Mutating a minibinder against 2-C-methyl-D-erythritol 2,4-cyclodiphosphate synthase

The starting design was a 63-residue, three-helix minibinder set mainly against surface loops of 2-C-methyl-D-erythritol 2,4-cyclodiphosphate synthase from Deinococcus radiodurans. All structures and effects described here were predicted by models, and none was measured experimentally.

Target sequence: MTGLPFRIGYGEDAHRLAPGLPLVLGGVAIPHAELGAVAHSDGDAVLHAVADALLSGLALGDIGQYFPDTAAEWKGMDSRRILAKALELVEERGYRPVNVALVVTLDRPKLGPLRADIAASVAELLGLPAGEVGVSFKTSEGLALEHVQTRVTVLLGRVDD

Starting binder sequence: QILYSEEDYEAYNRLLRKKGGEEMKEFYDLRDELEGKSPEEIIEGIREFLKEFREREKEEEAR

Predicted starting complex, target first:
Amino acid sequence: MTGLPFRIGYGEDAHRLAPGLPLVLGGVAIPHAELGAVAHSDGDAVLHAVADALLSGLALGDIGQYFPDTAAEWKGMDSRRILAKALELVEERGYRPVNVALVVTLDRPKLGPLRADIAASVAELLGLPAGEVGVSFKTSEGLALEHVQTRVTVLLGRVDD
Amino acid sequence: QILYSEEDYEAYNRLLRKKGGEEMKEFYDLRDELEGKSPEEIIEGIREFLKEFREREKEEEAR
């Protein structure tokens, strides 16, 4: 065997929020959001952080290396495509996600009612049961009202045979 | 101020999951056109897009 049986990946992403834009987290559009992410994509800080955690677990760099804003081919890329590419790179190296723990920091709106929807969406995109995606919510305690941040830890397992 | 309705968010969630990606690419083009406009203009433009998306869905279902 040429690699560790398990590897830890970590990723985070953040976006400034502005009025009028929709807010998407984990592939789920968030109702009642007055502010949405300022980004060149859909601004999904959850999917971006998951993608970075996957790449990090295999020391493959970050999503900016594979999806630079300046490359015409990748401009306006859907966050699901970004995640799918990161997952493909991990699978090509003989690993798969085992479980995920993620934290979203957002002051408004309250995300608690959407916990199950976000977990299910991320799990589906990763090919995991929903119970393997842990979703937690925090606030900035009023310090960063126009900001969203996601932190993700992923466990990668080597695929045997 | 003007906000997205539940119907708007439901349509956007369906858009996000639609296979093929044509409508999502059109949506990104719209967001580029809306860059720098007022929040009211952004909301109205996106709501209009989602209304048209719902109309296309109804037409597809009626076939």

The binder's first helix lay along target Pro22, Val24 and Ala29 to His32, ending near target Arg80. Its second helix faced the more polar region around target Ser41, Asp42 and Asp78, and its third rested on target Pro19, Gly20 and Pro22. Each mutant was made from, and compared with, the best design so far, called the template. All mutations were in the binder.

Tyr12→Leu replaced a first-helix ring that touched target Pro22, Val24 and Ala29. It was predicted to strengthen binding and entered the template. Leucine kept the Pro22 and Ala29 contacts, while binder Tyr9 gained a hydrogen bond to the target's His32 backbone and binder Ile42 reached target Leu21. The smaller hydrophobe may have let its neighbors settle closer.

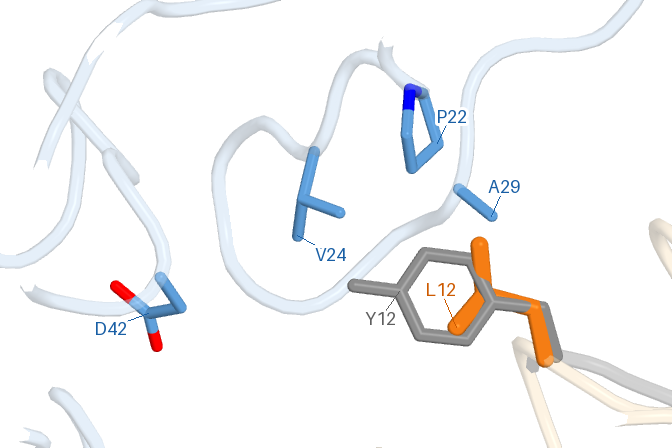
Tyr12→Leu, with the old side chain gray, the new one orange, and target Pro22, Val24, Ala29 and Asp42 blue. Only one of the repeated predictions is pictured each time, with dashes for its possible hydrogen bonds; the discussion ignores those that don't recur across predictions.

Tyr9→Leu, Lys18→Tyr and Asp32→His came together. Tyr9 had touched target Ile30, Pro31 and His32, the Lys18 backbone had hydrogen-bonded to target Arg80, and Asp32 to target His40. Predicted affinity was about the same, so the template stayed. Leu9 retained only Pro31, Tyr18 kept the backbone bond, and binder His32 met target His40 and Lys75. Losses and gains perhaps cancelled.

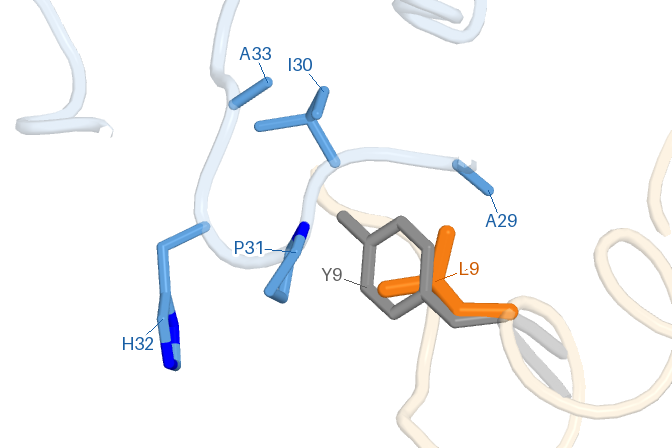
Tyr9→Leu beside target Ala29 to Ala33.

Asn13→Leu, Arg31→Tyr and Pro39→Ser altered all three helices. Asn13 had hydrogen-bonded to the target backbone at Ala29, and Arg31 at Ala37 and Asp42, while Pro39 had rested on target Pro19. The mutant was predicted to bind far more weakly and was dropped. It could not be placed reliably, so lost backbone bonds were only a possible cause.

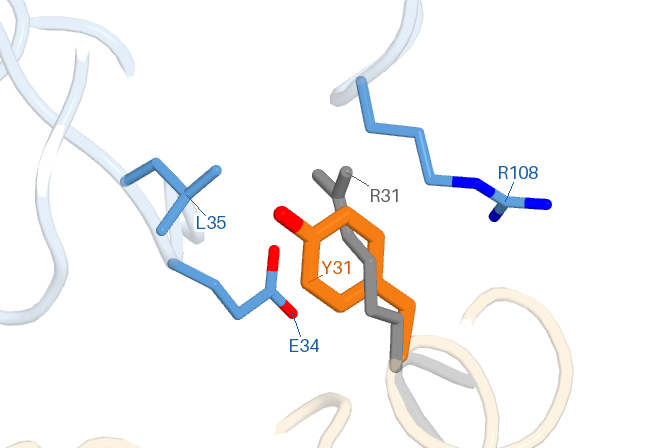
Arg31→Tyr near target Glu34, Leu35 and Arg108, with the template overlaid on the mutant's pose.

Tyr28→Ala removed a second-helix ring that lay against target Ser41, Asp42, Gly76 and Asp78 and hydrogen-bonded to Asp42. This was predicted to stabilize the complex and was kept. Alanine touched only Gly76, and binder Met24 now reached Asp42. The ring may have crowded these polar loops, costing more than its hydrogen bond returned.

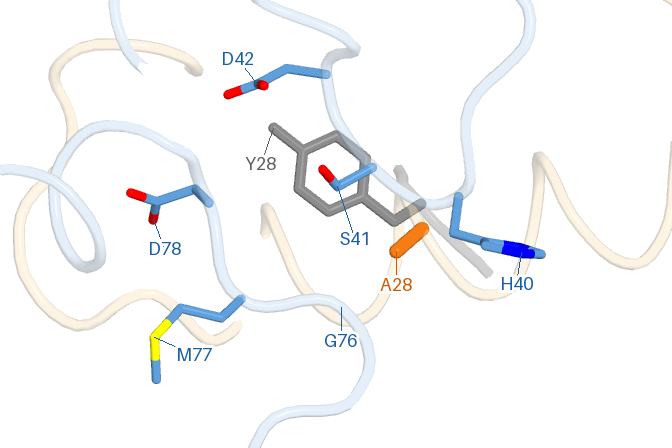
Tyr28→Ala among target His40 to Asp42 and Gly76 to Asp78.

Leu3→Ala, Lys19→Pro and Phe27→Tyr changed peripheral residues: Leu3 had no lasting partner, Lys19 grazed target Arg80, and Phe27 grazed target Pro22. Predicted affinity was higher, and all three were carried forward. Tyr27 lightly brushed target Pro22 and Ser41, and binder Tyr4 gained contact with Pro22. Proline may have stiffened the loop after the first helix, but no mutation could be credited individually.

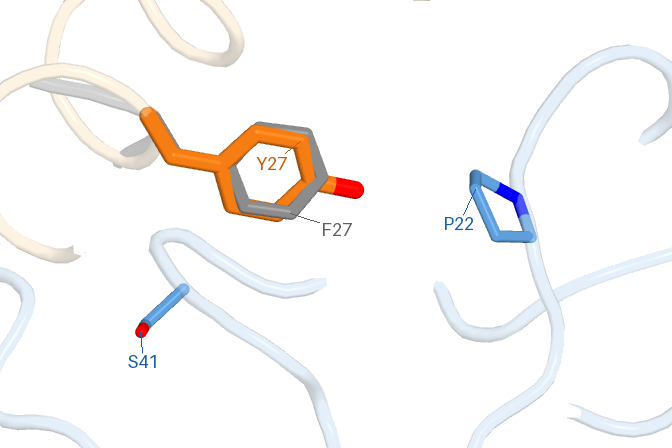
Phe27→Tyr with target Pro22 and Ser41.

Tyr4→Thr, Leu16→Asp and Pro39→Leu followed. Tyr4 had contacted target Gly20 and Pro22, Leu16 target Val24 and, through its backbone, Arg80, and Pro39 target Pro19. The set was predicted to impair binding severely and was discarded. No dependable pose emerged. Putting a carboxylate against nonpolar Val24 was one plausible cause.

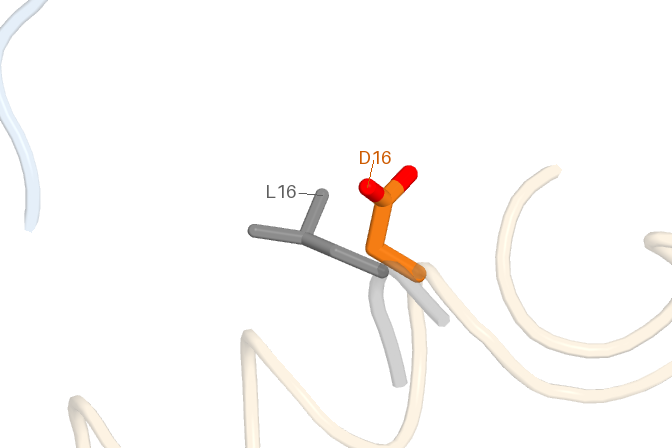
Leu16→Asp, with the template overlaid on the mutant's pose and no target residue near enough to draw.

Arg17→Lys, Gly21→Ser and Glu59→Ala were combined. Arg17 had formed a salt bridge with target Glu124, Gly21 had skimmed target Asp78, and Glu59 had no regular partner. The mutant was predicted to bind slightly more tightly and became the template. Binder Lys17 and Pro19 now leaned on target Arg80, and the backbone of binder Gly20 hydrogen-bonded to Asp78, although Met24 left target Asp42. A better-seated loop may explain the small gain.

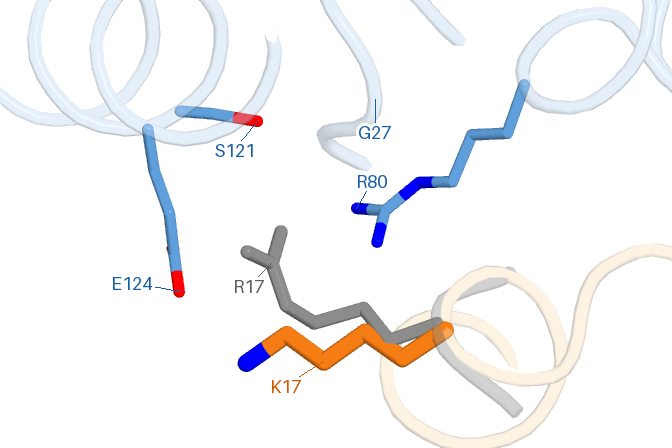
Arg17→Lys with target Gly27, Arg80, Ser121 and Glu124.

Ile42→Ser shortened a third-helix side chain that sat on target Gly20 and Leu21. Predicted affinity hardly changed, and isoleucine stayed. Serine only grazed those residues, and binder Lys17 and Ala28 lost contacts while Arg31 gained one with target His40. Hydrophobic bulk here seemed dispensable.

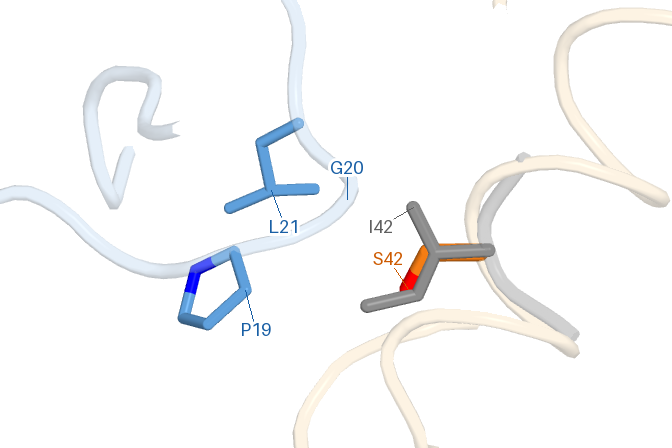
Ile42→Ser beside target Pro19, Gly20 and Leu21.

Asn13→Val, Pro19→Asn and Tyr27→Asp replaced, respectively, a hydrogen-bond partner of target Ala29, a contact with target Arg80, and a light touch on target Pro22 and Ser41. They were predicted to destabilize the complex greatly and were not kept. The binder's placement became uncertain. Valine, like leucine earlier, lacked asparagine's hydrogen-bonding amide, a suggestive pattern, though position 13 was never changed alone.

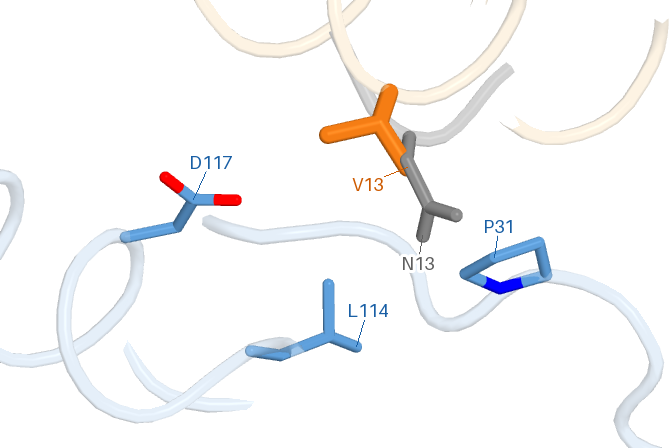
Asn13→Val near target Pro31, Leu114 and Asp117, with the template overlaid on the mutant's pose.

Lys17→Glu reversed the charge of a residue lying against target Arg80. Predicted affinity was far lower, and lysine stayed. Glutamate might have seemed a natural partner for arginine, yet no trustworthy pose was found. Repulsion from target Glu124, the earlier partner of Arg17, could explain why both basic residues suited this position and an acid did not.

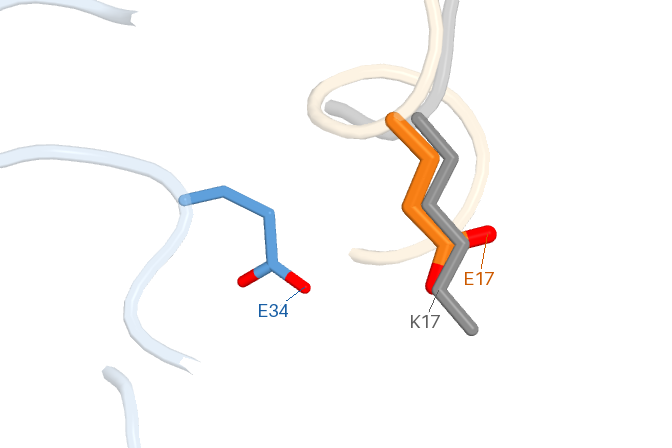
Lys17→Glu near target Glu34, with the template overlaid on the mutant's pose.

Ile46→Tyr enlarged a third-helix residue resting on target Pro22. It was predicted to weaken binding and was set aside. Tyrosine still touched Pro22, but binder Tyr4 and Leu12 no longer did, and Leu16 lost target Asp42. The ring probably displaced its neighbors from a shared surface.

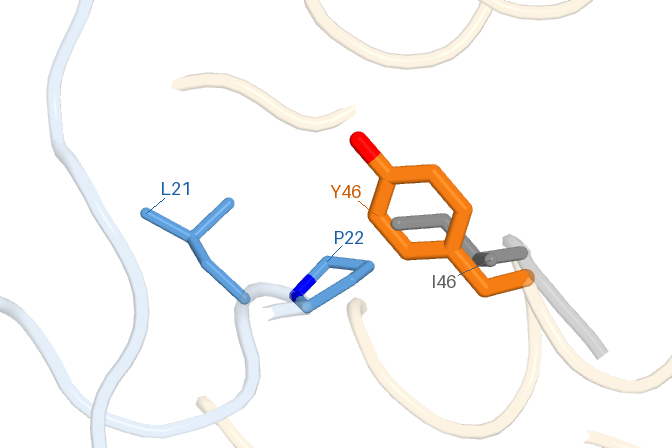
Ile46→Tyr beside target Leu21 and Pro22.

Leu16→Asp, Lys17→Glu and Ile43→Asn came next. Leu16 had contacted target Val24, Asp42 and Arg80, Lys17 target Arg80, and Ile43 target Gly20. The mutant was predicted to bind much more weakly and was dropped. It adopted a different pose, with Asp16 and Glu17 forming salt bridges to target Arg115 and Lys110, and Asn43 lacking a stable partner. The acids apparently suited the original site poorly.

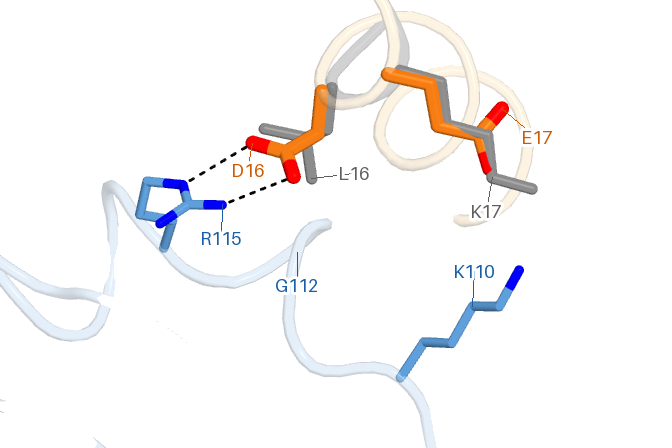
Leu16→Asp and Lys17→Glu near target Lys110, Gly112 and Arg115, with the template overlaid on the mutant's pose.

Leu16→Gln, Pro19→Asp and Gly20→Lys changed the same leucine and the loop residues touching target Arg80 and Asp78. They were predicted to impair binding greatly, leaving the template in place. Gln16 still reached target Val24 and Arg80, but Asp19 and Lys20 held no lasting contacts, Lys17 left Arg80, and binder Lys25 approached the like-charged target Arg81. Disruption of the loop likely contributed.

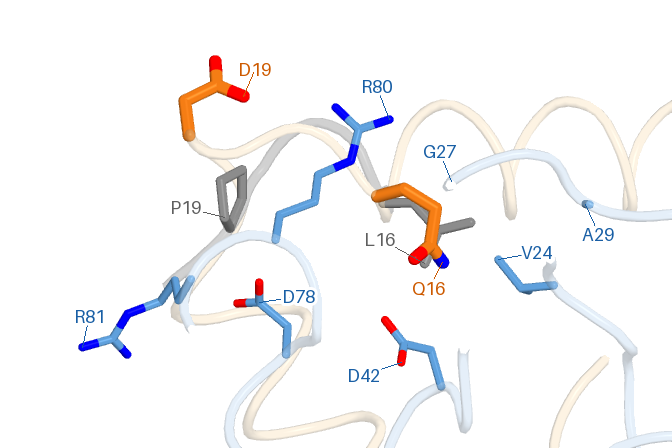
Leu16→Gln and Pro19→Asp with target residues including Val24, Asp78, Arg80 and Arg81.

Gly20→Lys alone replaced the glycine whose backbone bonded to target Asp78. Predicted affinity was lower, though less so than in the triple mutant, and glycine stayed. That bond vanished, as did the one from Leu16 to target Arg80, despite new Lys17 links to target Arg80 and Glu124. Glycine probably permitted a turn that lysine adopted less easily.

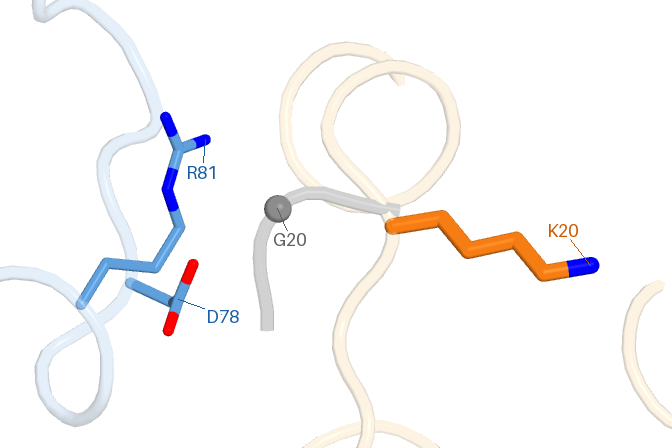
Gly20→Lys with target Asp78 and Arg81.

Asp32→Glu, Ile43→Lys and Arg47→Lys were made together. Asp32 had hydrogen-bonded to target His40, Ile43 had touched target Gly20, and Arg47 had no consistent partner. Predicted affinity was essentially unchanged, and the template stood. Glu32 traded His40 for a salt bridge with target Lys75, apparently an even exchange, and Lys43 still touched Gly20, presumably through its hydrocarbon stem.

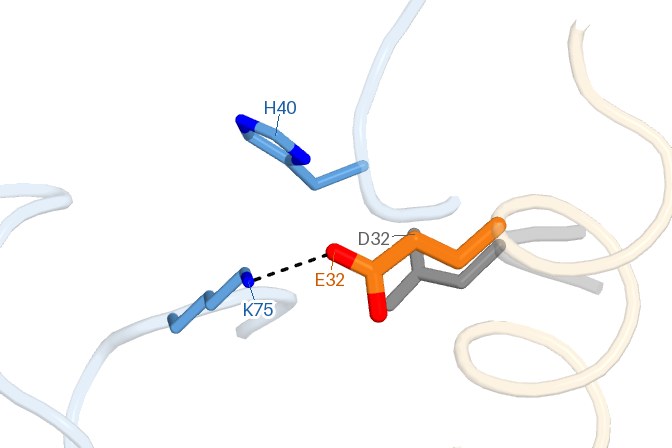
Asp32→Glu with target His40 and Lys75.

The best design carried Leu3→Ala, Tyr12→Leu, Arg17→Lys, Lys19→Pro, Gly21→Ser, Phe27→Tyr, Tyr28→Ala and Glu59→Ala. It had a confidently modelled interface and was predicted to bind far more tightly than the start.

Final binder sequence: QIAYSEEDYEALNRLLKKPGSEEMKEYADLRDELEGKSPEEIIEGIREFLKEFREREKAEEAR

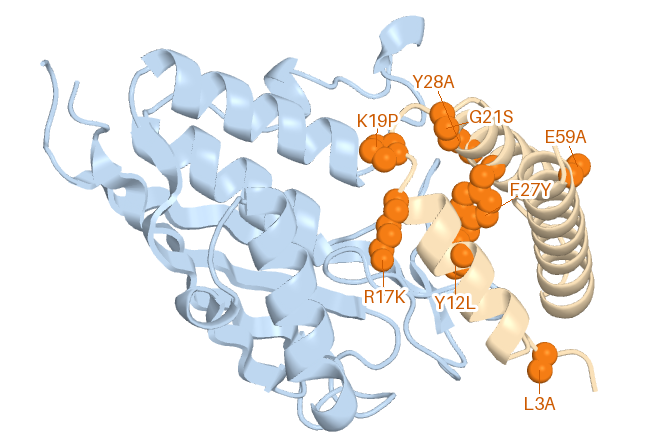
The final complex, with the target pale blue, the binder pale orange and the changed side chains as orange spheres.

The predictions favored moderate hydrophobes on the target's Pro22, Val24 and Ala29 patch, supplied by binder Leu12, Leu16 and Ile46 and flanked by Tyr4 and Tyr9. They also favored a small residue at binder position 28, a basic one at 17, and glycine at 20, next to Pro19, in the loop meeting target Asp78 and Arg80. Binder Asn13 and Arg31 hydrogen-bonded to the target backbone and seemed worth keeping, although their evidence, like that for Leu16, came only from combined mutations. Positions 9, 32, 42 and 43 appeared more tolerant. The predictions argued against tyrosine at 12, 28 or 46, lysine at 20, and an acid at 17 or, probably, 16.